Binder replacements against a Lactococcus prophage protein

The target was a prophage protein from Lactococcus.

Target sequence: MQAKYRGQLVEVWKISHRPIRETWVRHAFEQERLSWNEWNKNVLNFESISGDLALVGDFLIQKDGRRFHVVSRENVQRDLVFIDTEANYKIGN

Starting minibinder: NPQYEGMTEEQWEKLEEQVLERIRKIMAARGDKNVDLAKAREILDALRDNPNADIDAVVAQLAPVMNGDAQAARRILIAYFGFPQ

Co-folded model of the target and the binder:
């Protein structure tokens, strides 16, 4: 799924335990750049410069194809502008 | 009830160390390398002894350690101690 974040195009994943359709997310788990927290299954561990936490229902974004950031579910309407394309919708994004 | 009820001393110490390290990382990323982790530890130890803890009260105690960021403090408590979102 794609959106604008601070005017920049980013890849977005709504953090959940549903089957992951996003290839970049599956790769990130395979590379151990993402993992589920051992103490709480609703917490996603990820490589972050800020040290921020990611929870189920938040939005993980990938910037420049490399760096992860989190937009909380409380801030999604403020911080993300989703790109609505017919091709993305039909592919199941 | 919170997920920490009934933990052994060893289990609690491991959980507490992870929480303190997370606070340290968050604050270091914001340019604060002198975060009062001893105060944070006192707050967490008091939480351990209070299975009926009110998350708002604990947030009020922890937020000053995080330069007043109550939301960051709340998210830590949710993540590590099982408080509801």
């Amino acid at each position: 799924m794609q959106a604008k974040y601070r005017g920049q195009l980013v890849e977005v994943w709504k953090i959940s335990h549903r089957p992951i359709r996003e290839t970049w997310v599956r790769h990130a788990f395979e590379q151990e750049r993402l993992s589920w927290n051992e103490w709480n299954k609703n917490v996603l561990n990820f490589e972050s410069i800020s040290g921020d936490l990611a929870l189920v229902g938040d939005f993980l974004i990938q910037k420049d194809g490399r760096r992860f950031h989190v937009v909380s579910r409380e801030n999604v309407q403020r911080d993300l502008v989703f790109i609505d394309t017919e091709a993305n919708y039909k592919i199941g994004n | 009830n919170p997920q920490y009820e009934g933990m052994t001393e060893e289990q609690w110490e491991k959980l507490e160390e992870q929480v303190l390290e997370r606070i340290r990382k968050i604050m270091a990323a914001r340019g604060d390398k002198n975060v009062d982790l001893a105060k944070a530890r006192e707050i967490l130890d008091a939480l351990r002894d209070n299975p009926n803890a009110d998350i708002d009260a604990v947030v009020a105690q922890l937020a000053p350690v995080m330069n007043g960021d109550a939301q960051a403090a709340r998210r830590i408590l949710i993540a590590y101690f099982g408080f509801p979102q």

All structures and binding outcomes here came from computation, not measurement.

1. The first candidate carried R75E and Y80M. Binder R75 had hydrogen-bonded to the target's L53 backbone, packed against L55 and formed a salt bridge with D58, while binder Y80 had touched target L53. The pair was predicted to be detrimental to binding. No reliable pose emerged, possibly because glutamate put a negative charge beside target D58.

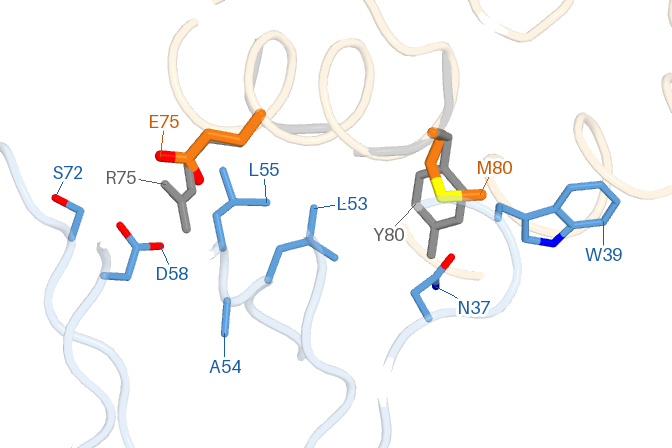
R75E and Y80M overlaid on the earlier pose near target L53, L55 and D58, with old side chains gray, new ones orange and target residues blue. Throughout, dashed lines are the polar contacts of just the one model drawn; the description keeps to bonds found in a majority of the models.

2. Q18R and I26Q changed two helix 1 residues that had rested on target W39 and G51, respectively. This candidate was a stronger predicted binder and became the best design so far. R18 only grazed W39, but Q26 kept the G51 contact and added a hydrogen bond to its backbone. Binder Q71 also gained a hydrogen bond to target S72. An amide may suit glycine's accessible backbone, though neither replacement was tested alone.

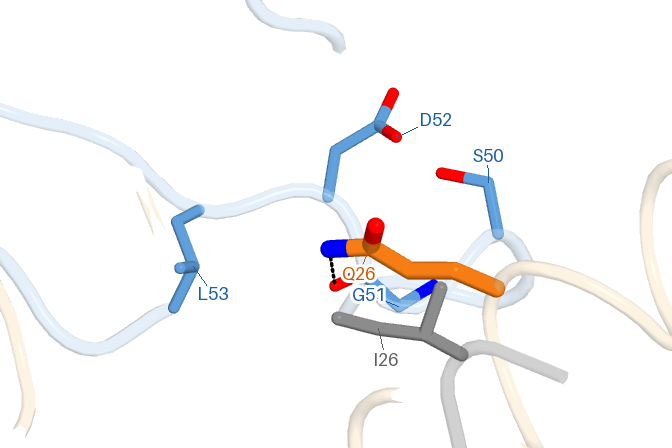
I26Q beside target S50, G51, D52 and L53.

3. K25Y replaced a lysine that had hydrogen-bonded to the target's S48 backbone and touched G51, and I76L altered a helix 4 residue lying against target L53. The candidate was expected to bind far less avidly than the best design so far. Its placement was uncertain, leaving open whether losing lysine's amine or reshaping the hydrophobic contact mattered more.

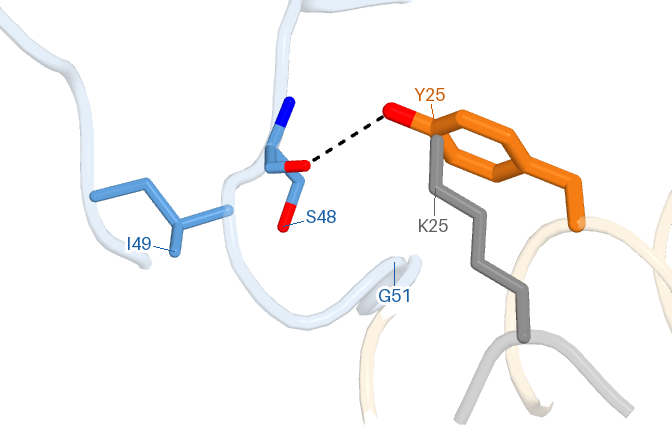
K25Y beside target S48, I49 and G51.

4. R22D came with Q71N. Binder R22 had hydrogen-bonded to the target's G51 backbone and packed against L53, and binder Q71 had bonded to target S72. The predicted verdict was strongly unfavorable. No dependable pose was found. Aspartate may be a poor neighbor for leucine, and the shorter asparagine may have fallen short of S72.

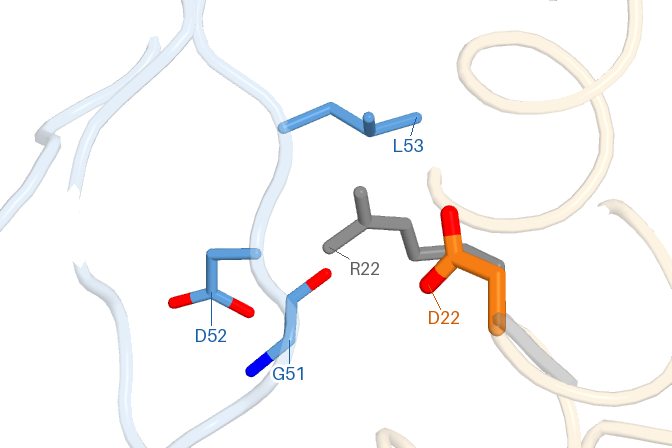
R22D overlaid on the earlier pose near target G51, D52 and L53.

5. K25S and R75V replaced two basic residues, the first contacting target S48 and G51, the second target L53, L55 and D58. According to the model, they likely diminished binding greatly. The complex was not confidently placed, perhaps because neither short, uncharged side chain could reproduce the long polar contacts.

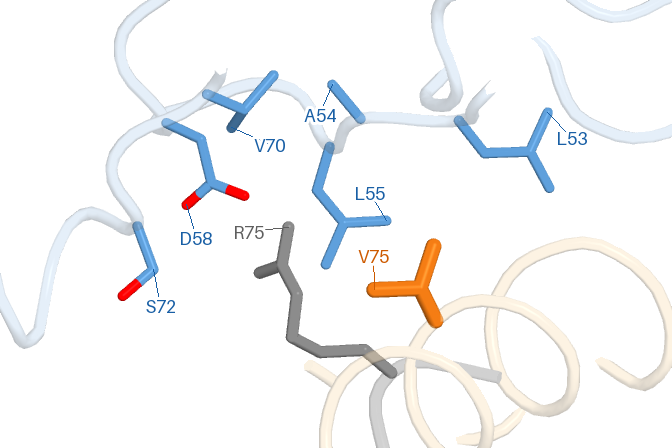
R75V near target L53, L55 and D58.

6. This candidate combined M7F, A29S and Y80F. Binder A29 had rested on target S50, while M7 and, by now, Y80 had no consistent contact. In a word, the prediction was better, and this became the best design so far. S29 added a hydrogen bond to the target's S50 backbone, and F7 and F80 brushed target W39 and L53, respectively. These small polar and hydrophobic gains may together have outweighed the loss of binder R22's bond to target G51.

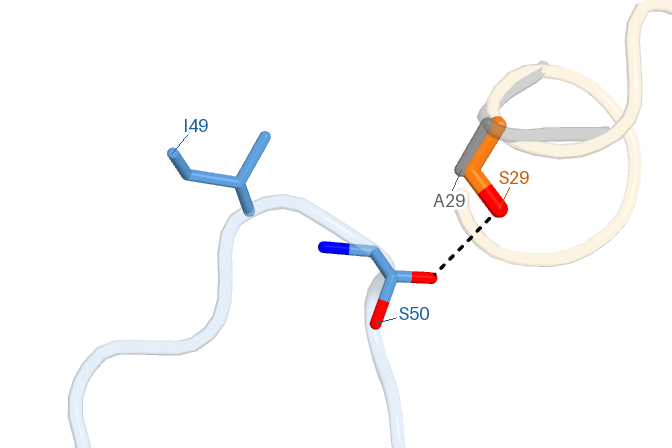
A29S beside target I49 and S50.

7. R22M, Q71F and F80L changed residues that had, in turn, packed against target G51 and L53, bonded to S72 and grazed L53. They were predicted to be highly detrimental to binding. There was no trustworthy pose. Phenylalanine's inability to keep the S72 hydrogen bond was one possible cause.

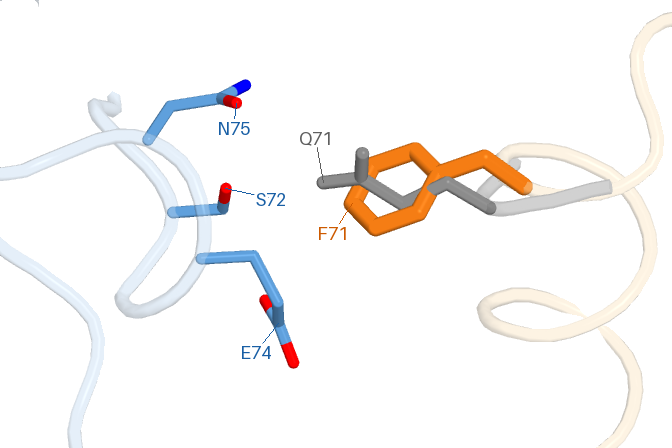
Q71F near target S72, E74 and N75.

8. K25R and Q71A came next. Binder K25 had bonded to the target's S48 backbone and touched I49 and G51, and binder Q71 had bonded to target S72. The candidate was a much weaker predicted binder, with no settled pose. Arginine preserved the charge but may have fitted poorly, while alanine offered S72 no polar side chain.

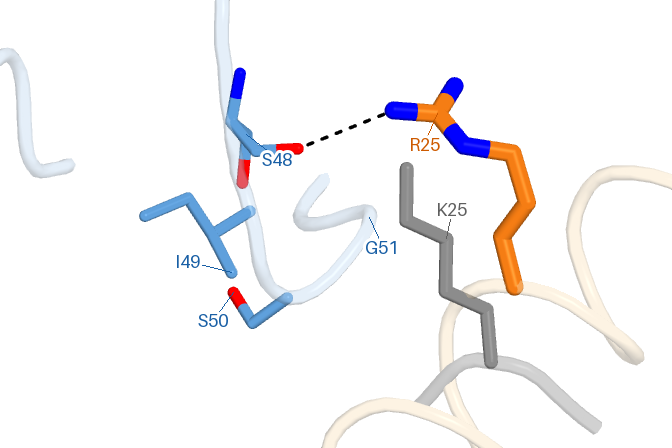
K25R beside target S48, I49, S50 and G51.

9. L15I, Q71R and R75A were combined. Binder L15 had touched target W39, Q71 had bonded to target S72, and R75 had contacted target L53 and L55 while pairing with both D58 and E74. The candidate was expected to bind far less avidly. Its pose was unresolved, suggesting that an arginine at binder position 71 could not stand in for R75, although L15I may also have contributed.

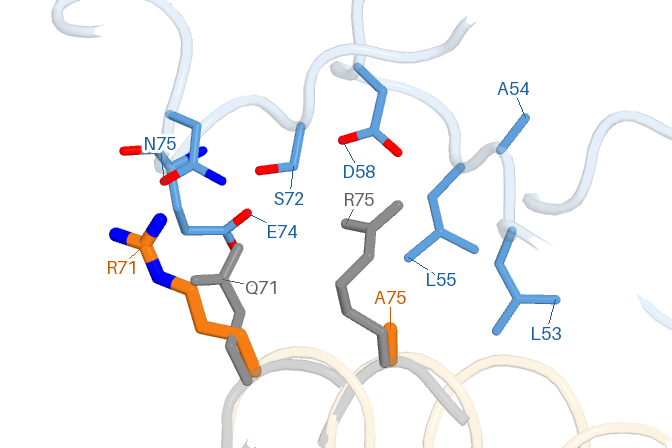
R75A and Q71R overlaid on the earlier pose near target L53, D58, S72 and E74.

10. F80Y restored tyrosine where phenylalanine had grazed target L53, and G82Y replaced a loop glycine with no lasting contact. The computed verdict was strongly unfavorable. Neither tyrosine engaged the target consistently. Binder R22 traded packing on target G51 for a hydrogen bond to its backbone, F83 gained contact with target N40, and Q85 left target R73. Losing the flexible glycine may have disturbed the binder's tail.

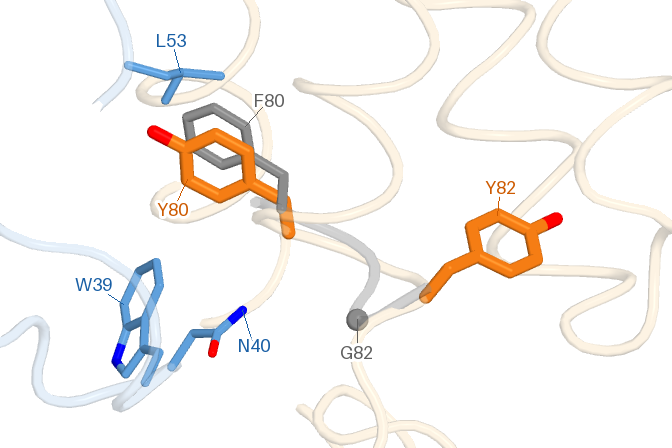
F80Y and G82Y near target W39, N40 and L53.

11. R75V, F80V and Q85I were made together. Binder R75 had held target L53, L55, D58 and E74, F80 had brushed target L53, and Q85 had bonded to the target's V56 backbone and touched R73. The model indicated that binding likely fell sharply. No convincing pose remained, plausibly because branched hydrophobic side chains could supply neither salt bridges nor hydrogen bonds.

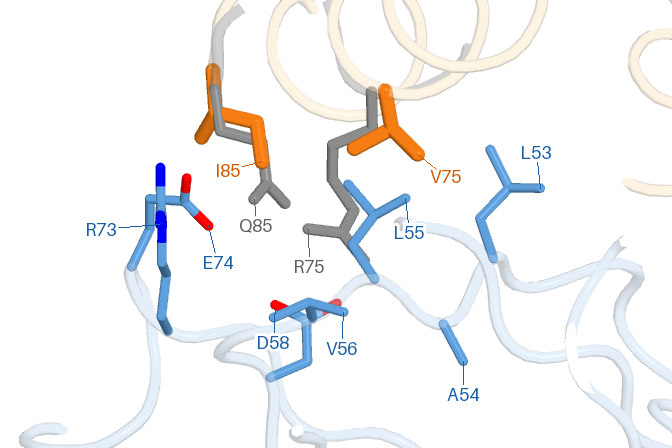
R75V and Q85I overlaid on the earlier pose near target L55, V56, D58 and R73.

12. R22Y and F80Y changed two residues touching target L53, with R22 also lying against target G51. In short, predicted binding was much worse. The pose was uncertain. A rigid ring at binder position 22 may have crowded this stretch of the target, though F80Y could have shared the blame.

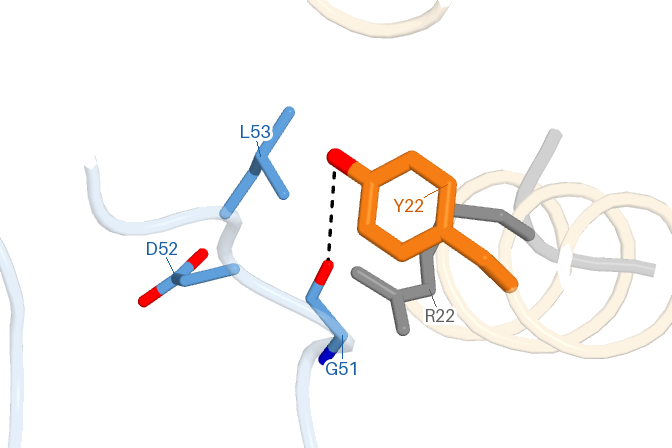
R22Y beside target G51, D52 and L53.

13. S29F replaced the serine bonded to the target's S50 backbone, and R75F the arginine contacting target L53, L55, D58 and E74. The pair was predicted to harm binding severely. No reliable arrangement appeared, probably because the rings added bulk while removing polar groups at both sites.

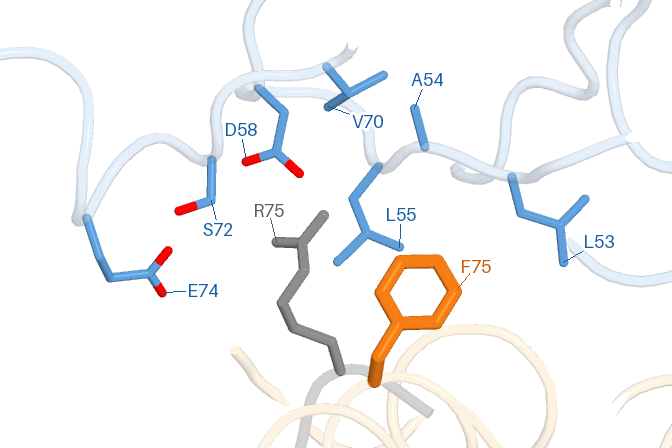
R75F near target L53, L55, D58 and E74.

14. F7E, Q26D and A79E introduced three acidic residues. Binder F7 had grazed target W39, Q26 had bonded to target G51, and A79 had touched target L53 and bonded through its backbone to N40. The candidate was a weaker predicted binder and adopted a different pose. E7 brushed target N37, and D26 had no stable contact. E79 formed a backbone hydrogen bond to target N42 and a salt bridge with R73, which apparently did not repay the lost contacts.

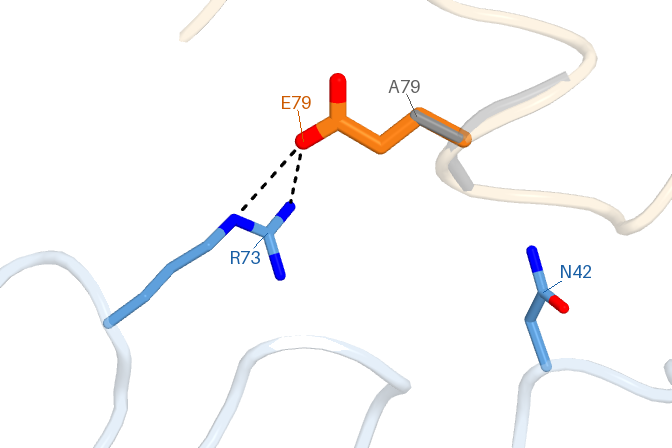
A79E near target N42 and R73, with the old binder overlaid on the new pose.

15. F7Y and Q71R replaced the residues that had grazed target W39 and bonded to target S72, respectively. The candidate was expected to bind much less avidly. R71 kept the S72 bond and gained a salt bridge with target E74, while Y7 made no regular contact and binder Q85 lost target R73. These modest changes did not explain so large a drop.

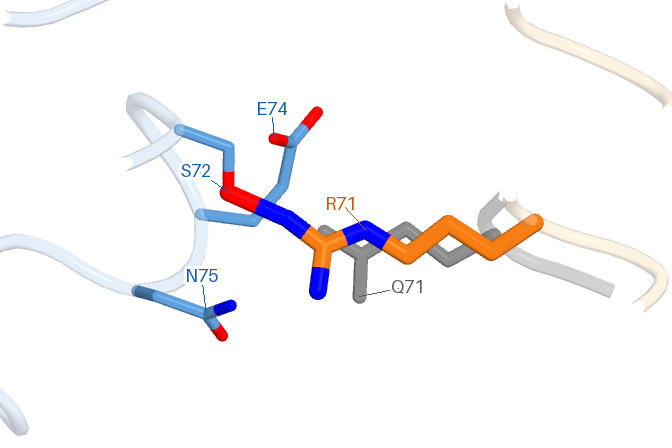
Q71R beside target S72, E74 and N75.

16. R22T shortened the residue lying against target G51 and L53, and Q85N shortened the terminal residue that had bonded to the target's V56 backbone and touched R73. The predicted verdict was favorable, and both were kept. T22 retained the L53 contact. N85 kept the V56 bond, touched target N42 and hydrogen-bonded to R73 through both backbone and side chain. Binder Q26 gained a backbone-to-backbone bond with target S50, Q71 packed against target E74 and I78 against target L55, while K25 and S29 lost their hydrogen bonds. The shorter side chains may have allowed closer seating, but their contributions were not separated.

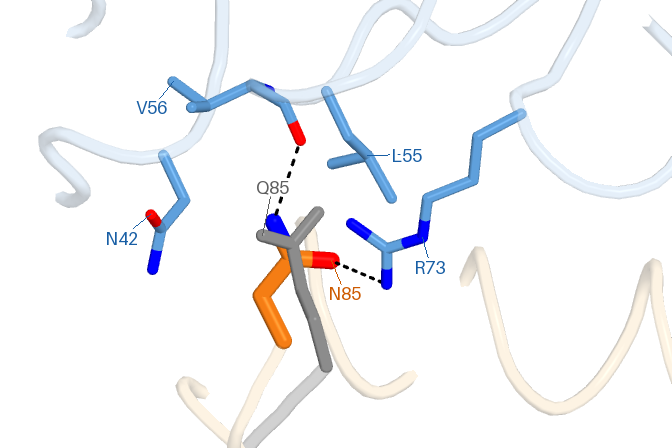
Q85N near target N42, L55, V56 and R73.

Candidate 16 was the best overall, with a confidently modelled interface and far better predicted binding than the start. It carried M7F, Q18R, R22T, I26Q, A29S, Y80F and Q85N.

Final sequence: NPQYEGFTEEQWEKLEERVLETIRKQMASRGDKNVDLAKAREILDALRDNPNADIDAVVAQLAPVMNGDAQAARRILIAFFGFPN

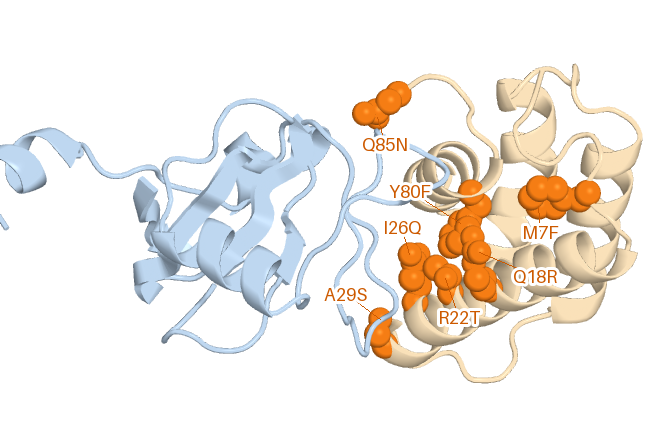
The final complex, with the target pale blue, the binder pale orange and side chains differing from the start as orange spheres.

The predictions favored a binder that covered target L53 and L55 and hydrogen-bonded to the surrounding loop backbone. On binder helix 4, that meant R75 bridging to target D58, hydrophobic I76, I78, A79 and F80 over the leucines, backbone bonds from I78 and A79 to target N40, and a neutral amide, Q71, meeting target S72 and E74. On helix 1, they favored compact T22 against target L53, with long K25, amide-bearing Q26 and small S29 along target S50 and G51. At the tail, the short amide of N85 suited target V56 and R73.

The predictions argued against replacing binder K25, Q71 or R75, since every candidate that did so fared worse. They also disfavored candidates with acidic residues at binder positions 22, 26 or 79, or aromatic rings at 22, 29 or 82, and a new salt bridge was no guarantee of improvement. Because replacements always came in groups, these preferences for single positions remained inferences.